User: What surface does this minibinder cover on its target, a 4'-phosphopantetheinyl transferase domain-containing protein from Puccinia?

Target: LHDYHHLRQITERIIGTGIDILDRRRMARMVAGDTACASAPDAQRLARLSRRILSGAELDCPEFKLAASSSDLWSADMVGFLANRWTAKEAAYKALYPYHEARWKELSLLKGQPGQPKKPVLIFHPHSHITLHVSLSHDGPYTIASVLATSSSSPDSPGHHTITTGRTHSVVL

Starting binder: LLEQLRAAFDAGDLERFEDLMDQADAEEDALVDSGADGADAEAMRALFAEMRRLYRDYVRFYQ

Here is the predicted structure of the unmutated complex.
């Protein structure tokens, strides 16, 4: 019984949950060139999508740099990299909506820290007290992501945080 | 810009849609980097959020 009082000091409140599924072939089509060999990625289309959906931290990470440097097979590795981030970020968007309308660049899916397990970590940069618990799975061309968003802060007394989506209610106390 | 983006969406003009979305991204990045606030900045943020929602629809519908 006394151990439960100790554990309550670490409790988190659930903000929401989200799930998304992506056929990776859709991502591949978005970056494909217009030529007769349209199965090959177009470097400009790939860069455009990367700029749109990747955070600065993701652009700097070793996994992205490795995928971008692989000339012959980089399209498959890069499509997979982008597909994982798209799917995870769409799940995160759903988990945070309507309280926050997250931008793709505000989110980072990163592989482990030095000395940590290699489990991916999903970060929502603007609100460090919000934790995104992500799980990804793959089968064939499909990627699925599940996100649970939690808050570790006590109820927000200052009222500085507002819902970033369309307004159906006035204010947060 | 949102009206042009919607028109490209409705027309199925995918390259124009992507080009317009690049312009929207650049303008949103500039707004974020400026640190602007107030009613005008919030109205602009709402428009960019709408454009991002339309991009989600574009991915689902055309790809």
């Amino acid at each position: 019984l006394h151990d439960y009082h100790h554990l309550r000091q670490i409790t988190e409140r659930i903000i929401g949950t989200g799930i998304d599924i992506l056929d990776r072939r859709r991502m591949a089509r978005m970056v494909a060139g217009d030529t007769a060999c349209a199965s090959a990625p177009d470097a400009q289309r790939l860069a455009r999508l990367s700029r749109r959906i990747l955070s600065g931290a993701e652009l700097d990470c070793p996994e992205f740099k490795l995928a971008a440097s692989s000339s012959d097979l980089w399209s498959a590795d890069m499509v997979g990299f982008l597909a994982n981030r798209w799917t995870a970020k769409e799940a995160a968007y759903k988990a945070l909506y309507p309280y926050h309308e997250a931008r793709w660049k505000e989110l980072s899916l990163l592989k482990g820290q030095p000395g940590q397990p290699k489990k991916p970590v999903l970060i929502f940069h603007p609100h460090s007290h919000i934790t995104l618990h992500v799980s990804l799975s793959h089968d064939g061309p499909y990627t699925i992501a599940s996100v649970l968003a939690t808050s570790s802060s006590s109820p927000d007394s200052p009222g500085h945080h507002t819902i970033t989506t369309g307004r159906t209610h006035s204010v947060v106390l | 810009l949102l009206e042009q983006l919607r028109a490209a969406f409705d027309a199925g003009d995918l390259e124009r849609f992507e080009d317009l979305m690049d312009q929207a991204d650049a303008e949103e990045d500039a707004l974020v980097d400026s640190g602007a606030d107030g009613a005008d900045a919030e109205a602009m943020r709402a428009l960019f959020a709408e454009m991002r929602r339309l991009y989600r629809d574009y991915v689902r519908f055309y790809q």

Reply: It covers a largely basic surface. The target's R45, R48 and R52 face acidic residues on binder helix 2, while helix 3 lies along the target's R26, M30, W86 and W104 and meets its acidic D20, E90 and E101. All structures and binding outcomes here are computed predictions, with no experimental measurement behind them.

User: With the starting binder as the template, meaning the best design so far, how does E28->F/R52->Y/Y55->M fare?

Reply: It is predicted to be very damaging. In the template, binder E28 and R52 rest against target R103, and binder Y55 lies against target W86 and W104 while hydrogen-bonding to target R52. Methionine cannot reproduce that ring and hydroxyl, but the mutant has no reliable placement, so the cause is uncertain.

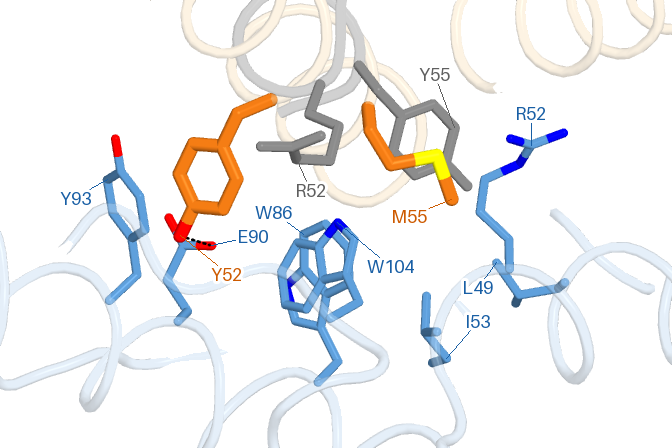
R52->Y/Y55->M near target R52, W86 and W104, with old side chains gray, new ones orange and target residues blue. These views use one predicted model apiece and draw its polar contacts as dashes; some don't hold up in repeat predictions, and the text doesn't count them.

User: What about D22->E/D25->W/R60->N?

Reply: The prediction is a large loss. Binder D22 and D25 normally form salt bridges with target R52, and binder R60 with target D20. Tryptophan and asparagine remove charges from those pairs, a plausible cost, though the mutant cannot be positioned with confidence.

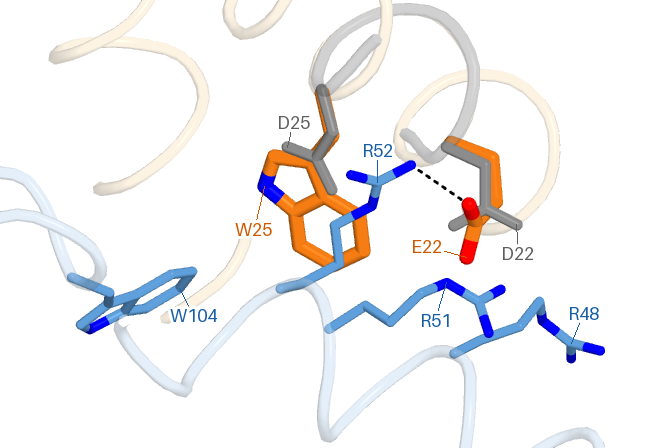
D22->E/D25->W beside target R48, R51 and R52.

User: And A26->E/Y62->F/Q63->Y?

Reply: This mutant is predicted to be advantageous and becomes the template. Binder Q63 lay against target R26 and M30. Tyrosine keeps its backbone hydrogen bond to target R29 and spreads across R29, M30, D34 and T35. Binder F62 only grazes target T35, and position 26 has no steady contact before or after. The broad ring at 63 is the likeliest contributor, although it is not tested alone.

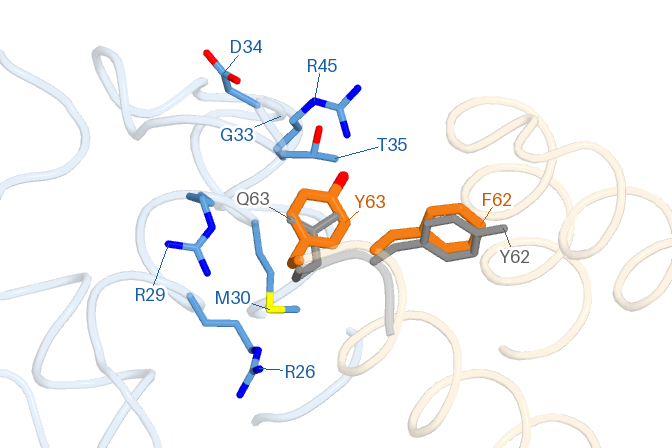
Q63->Y/Y62->F with target R29, M30, D34 and T35.

User: What does E18->F/E28->P/D29->E do to that template?

Reply: It brings a large predicted loss. Binder E18 had paired with target R52, E28 had leaned on target R103, and D29 had paired with target R103 and K105. Phenylalanine removes a charge and proline may distort helix 2, but no dependable complex emerges to show what matters.

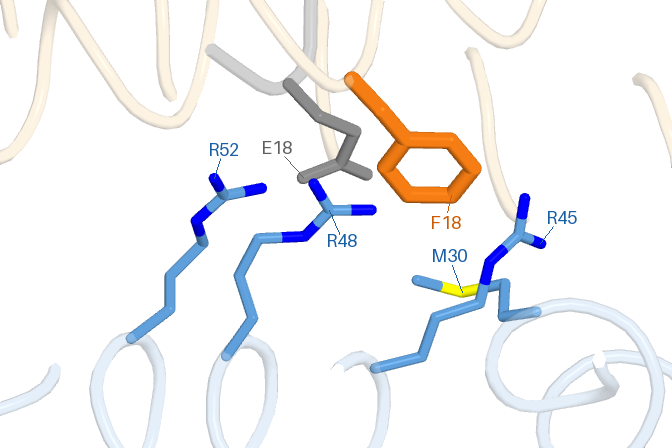
E18->F near target R45, R48 and R52.

User: How about E18->M/V59->M/Y63->L?

Reply: These are predicted to be very damaging together. Binder M18 touches target M30 and R48 but cannot form the salt bridge to target R52. Binder M59 keeps the valine's contacts with target M30 and W86 and loses R26. Leucine at 63 lies against only M30 of the patch tyrosine covered, suggesting it is too small for that surface.

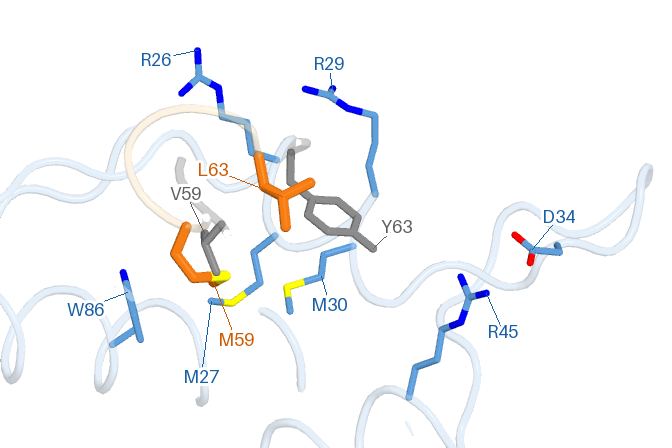
Y63->L/V59->M among target R26, R29, M30 and W86.

User: What happens with A7->Q/D29->E/L47->T?

Reply: There is a predicted gain, and all three substitutions enter the template. Binder positions 7 and 47 make no steady target contact in either form. Binder E29 keeps the aspartate's salt bridge to target R103 and drops the one to K105. The contacts do not explain the improvement.

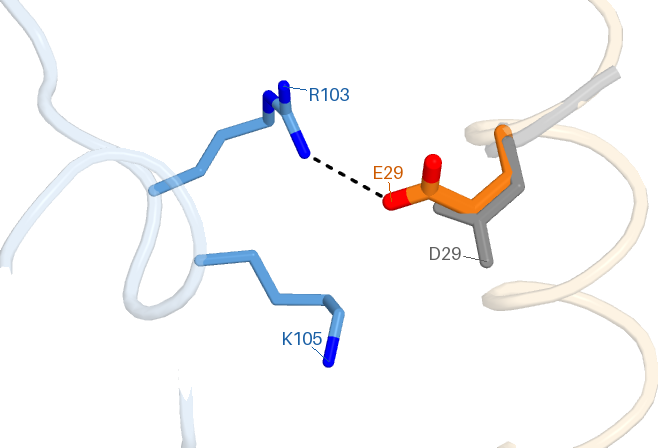
D29->E beside target R103 and K105.

User: How does V59->Y/R60->K/Y63->E compare?

Reply: A large loss is predicted. Binder Y59 reaches target L22 and M27 beyond the valine's contacts, and E63 forms a salt bridge with target R26. However, E63 gives up the tyrosine's broad coverage, and binder K60, though still positive, loses the pairing with target D20. The new contacts apparently do not make up for the old.

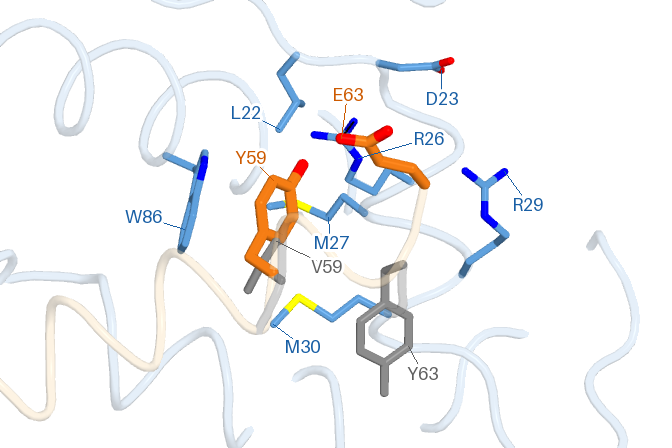
V59->Y/Y63->E with target L22, R26, M27 and M30.

User: And L14->A/E15->L/R60->N?

Reply: That mutant is predicted to be damaging. Binder A14 loses the leucine's faint touch on target T35, and L15 cannot keep the salt bridge to target R45. Binder N60 hydrogen-bonds to target R26 in place of pairing with D20. The lost charge pairs are a reasonable explanation.

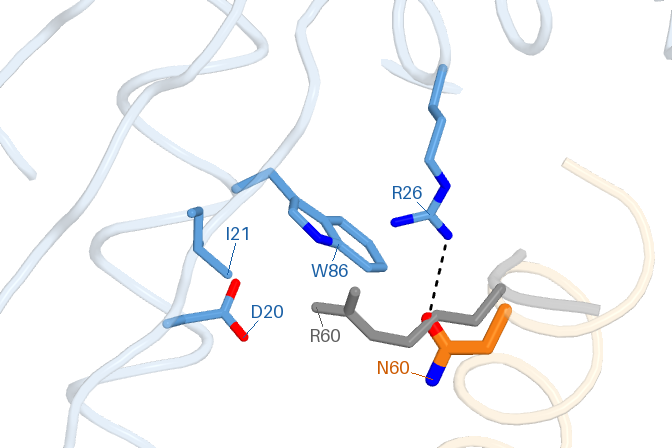
R60->N near target D20 and R26.

User: What comes of E28->D/R53->Q/R56->P?

Reply: The result is a large predicted loss. In the template, binder E28 touches target R103, R53 pairs with target E101, and R56 pairs with target E90 while lying along Y93 and W104. Both positive charges go, and proline probably disrupts helix 3. With the mutant's placement unreliable, this remains an inference.

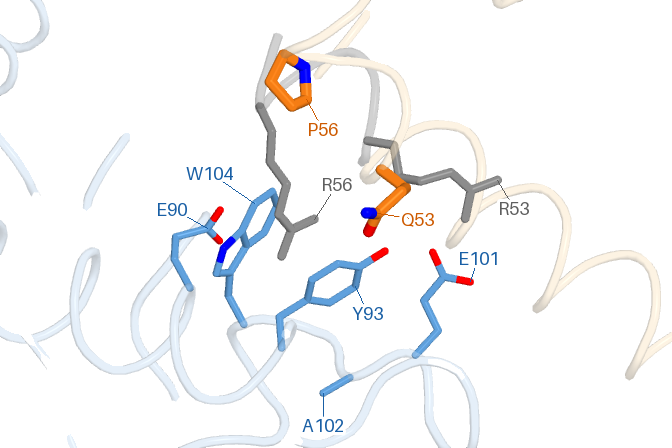
R56->P/R53->Q near target E90, Y93, E101 and W104, with the mutant laid onto the template's pose.

User: What about E18->P/E28->D/Y63->W?

Reply: It is predicted to be tolerated, about level with the template, which stays. Binder P18 still touches target R48 but loses the salt bridges to target R48 and R52. Binder D28 now pairs with target R103, and W63 covers the tyrosine's patch plus target R26 and G33. Gains and losses may cancel, and the charge at 18 appears dispensable in this combination.

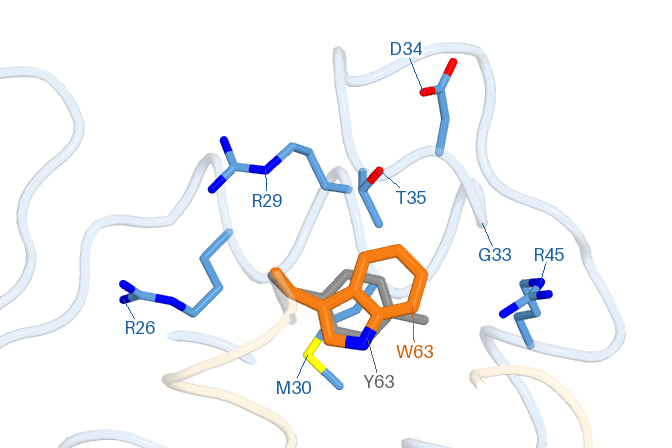
Y63->W against target R26, R29, M30, G33, D34 and T35.

User: How does E28->K/V32->I/R60->Y fare?

Reply: It is predicted to be very damaging. Binder K28 brings a positive charge near target R103 and hardly touches it, while I32 loses the valine's slight contact there. Binder Y60 lies against target R26 and W86 instead of pairing with D20. Binder R56 takes up that pairing but leaves target Y93, so the missing charge may rearrange its neighbors.

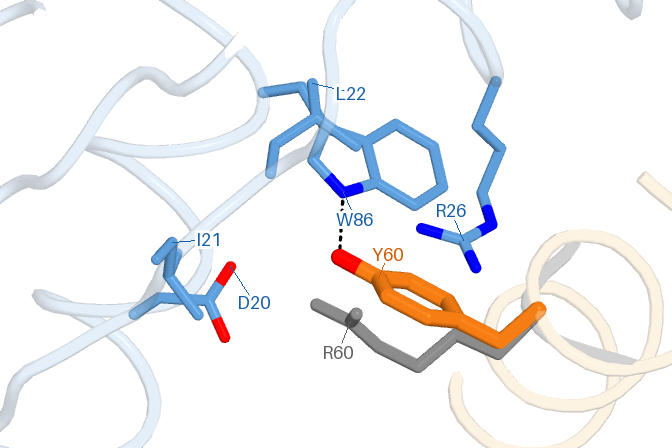
R60->Y with target D20, R26 and W86.

User: And R52->M/Y55->L/V59->I?

Reply: The predicted loss is large. Binder M52 keeps target W104 but loses R103, while I59 retains the valine's partners. Binder L55 touches only W104, giving up target W86 and the hydrogen bond to target R52. Leucine probably fills this aromatic site poorly, though binder E18 also loses its pairing with target R52.

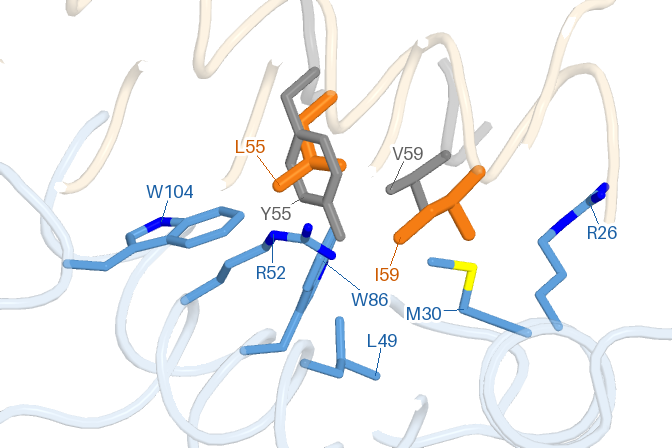
V59->I/Y55->L among target M30, R52, W86 and W104.

User: What does Y55->W/R60->Y/F62->Y give?

Reply: It gives a predicted loss. Binder W55 keeps the tyrosine's neighbors and adds target L49 and I53, but lacks the hydrogen bond to target R52. Binder Y60 hydrogen-bonds to target W86 and forfeits the D20 salt bridge, while position 62 still just brushes target T35. Extra aromatic surface seems not to replace those polar interactions.

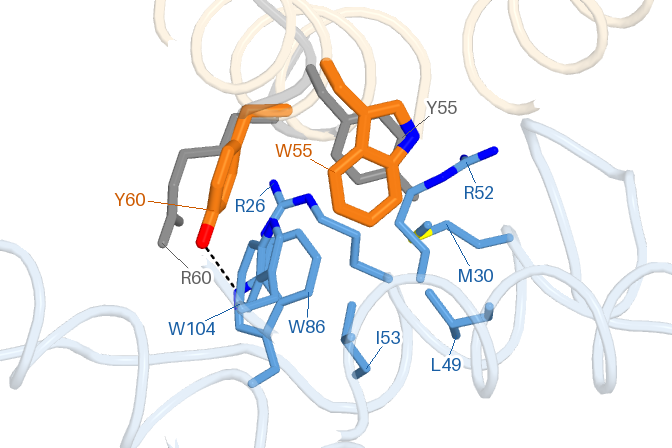
Y55->W/R60->Y with target L49, R52, I53, W86 and W104.

User: How about V32->E/A49->F/R52->E?

Reply: Together they are predicted to be very damaging. Binder F49 extends from target E101 to Y93, Y97, A102 and R103. Binder E52 adds a salt bridge to target R103 and a hydrogen bond to the W104 backbone, while E32 loses a slight contact. These mostly richer local contacts do not explain the outcome, but binder E15 and D19 lose their pairings with target R45 and R48, hinting at a cost elsewhere.

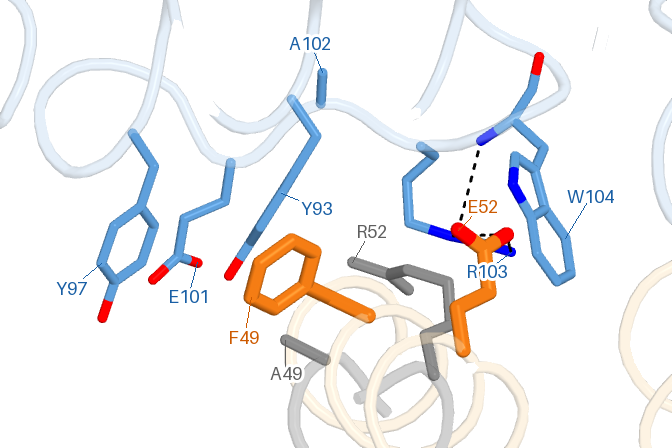
R52->E/A49->F near target Y93, Y97, R103 and W104.

User: What happens with E15->D/E28->W/V32->E?

Reply: A large loss is predicted here. Binder D15 keeps the salt bridge to target R45, and W28 still touches target R103. Binder E32 leaves R103 and sits near target E106, where like charges may repel. Binder R56 also loses target W104, so the bulk or charge added to helix 2 may unsettle helix 3.

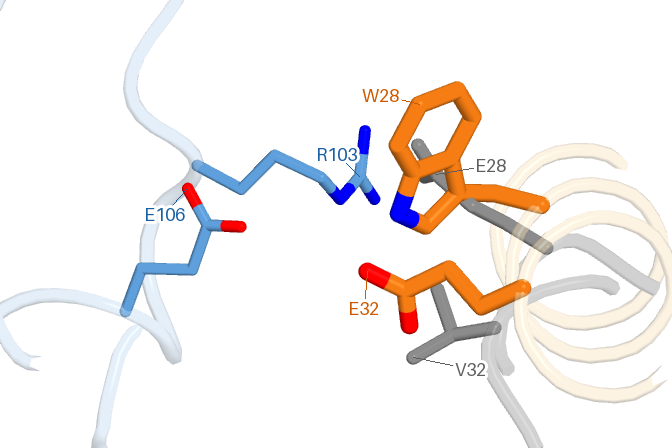
E28->W/V32->E beside target R103 and E106.

User: And L14->I/D22->N/E28->I?

Reply: This combination is predicted to be very damaging. Binder N22 trades salt bridges with target R48 and R52 for a hydrogen bond to the latter. Binder I28 loses target R103, while position 14 still grazes target T35. The binder shifts on the surface, suggesting that the removed negative charges help hold helix 2 in place.

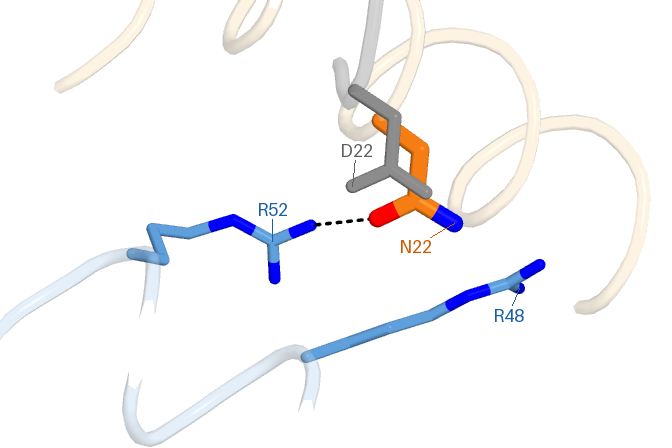
D22->N with target R48 and R52.

User: What is the outcome for E18->D/Y55->F/V59->Y?

Reply: It is a large predicted loss. Binder D18 pairs with target R45 and R48 rather than R48 and R52. Binder F55 keeps the ring contacts but has no hydroxyl to bond with target R52, and Y59 puts much more bulk against the valine's partners. The missing hydrogen bond or crowding could each contribute.

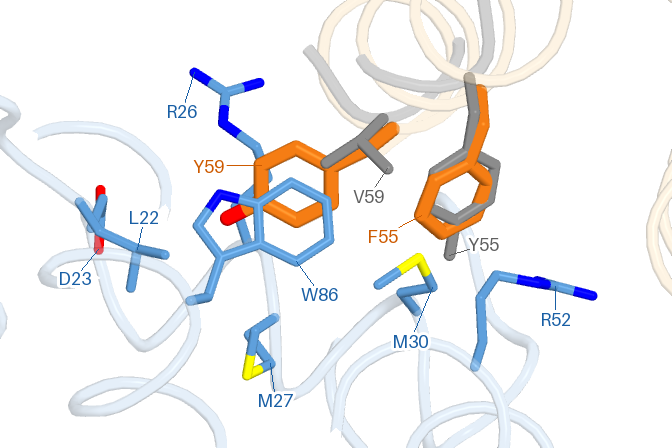
Y55->F/V59->Y among target R26, M30, R52 and W86.

User: How does E15->Q/R56->K/F62->L do?

Reply: It is predicted to be damaging. Binder Q15 loses the salt bridge to target R45, and position 62 remains marginal. Binder K56 keeps target E90 and W104 but loses Y93, perhaps because lysine lacks arginine's flat, wide end for lying against a ring.

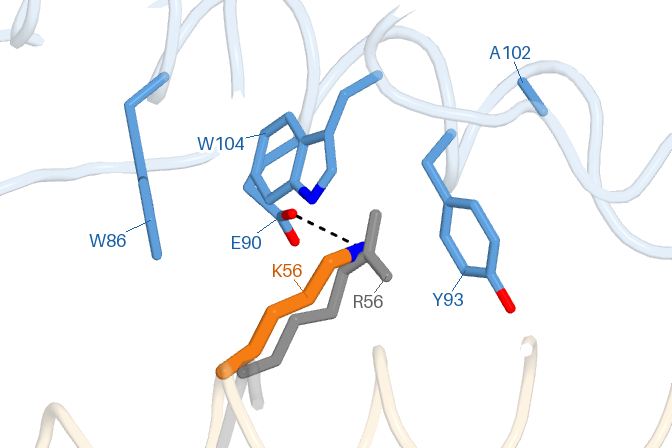
R56->K near target E90, Y93 and W104.

User: What about V32->M/R56->E/R60->Q?

Reply: The prediction is a large loss. Binder M32 makes fuller contact with target R103, but E56 loses the arginine's aromatic contacts and places a negative charge beside target E90. Binder Q60 no longer pairs with target D20. Helix 3 probably ceases to complement these acidic residues.

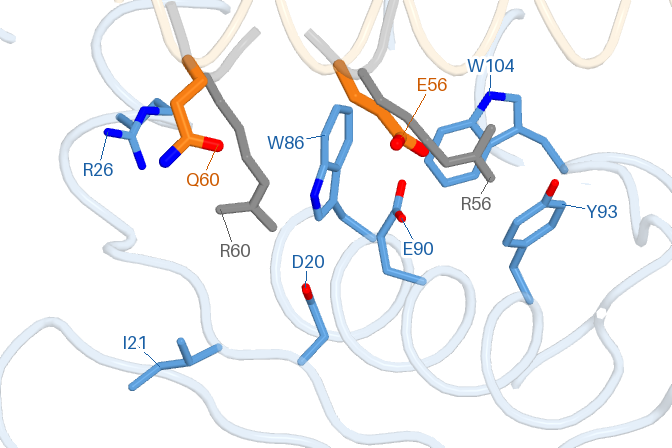
R56->E/R60->Q with target D20, E90, Y93 and W104.

User: Which design is best overall?

Reply: It is the template carrying A7->Q/A26->E/D29->E/L47->T/Y62->F/Q63->Y, a large predicted gain over the start, with a confidently modelled interface.

Final binder: LLEQLRQAFDAGDLERFEDLMDQADEEEEALVDSGADGADAEAMRATFAEMRRLYRDYVRFFY

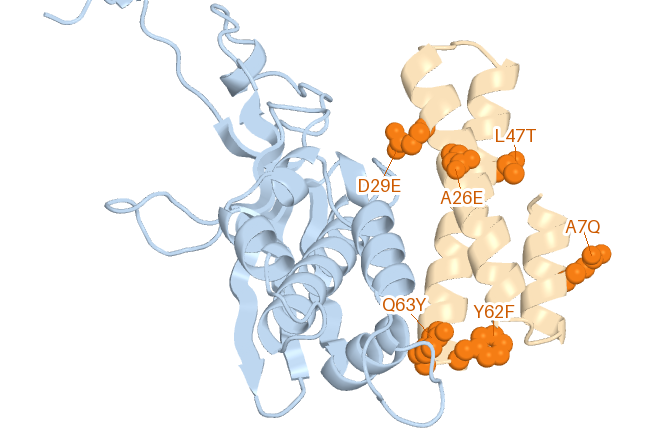
The whole final complex, with the target pale blue, the binder pale orange and side chains that differ from the start as orange spheres.

User: What does this target want from a binder?

Reply: The predictions favor an acidic helix 2, with binder E15, D19, D22 and D25 facing target R45, R48 and R52, and acids at 28 and 29 near target R103. Binder E18 joins in but seems more negotiable.

On helix 3, they favor arginines at binder 53, 56 and 60 to meet target E101, E90 and D20, and at 52 to lie against target R103 and W104. Binder 55 suits tyrosine, with a ring for the target's tryptophans and a hydroxyl for target R52. Compact valine suits 59, and a large aromatic, tyrosine or tryptophan, suits 63 beside target R29, M30, D34 and T35.

Because the substitutions come in groups, these preferences are inferences. The predictions argue against neutralizing helix 2, replacing the arginines of helix 3, enlarging 59, placing an acid at 32, or trading established salt bridges and hydrogen bonds for bulk alone.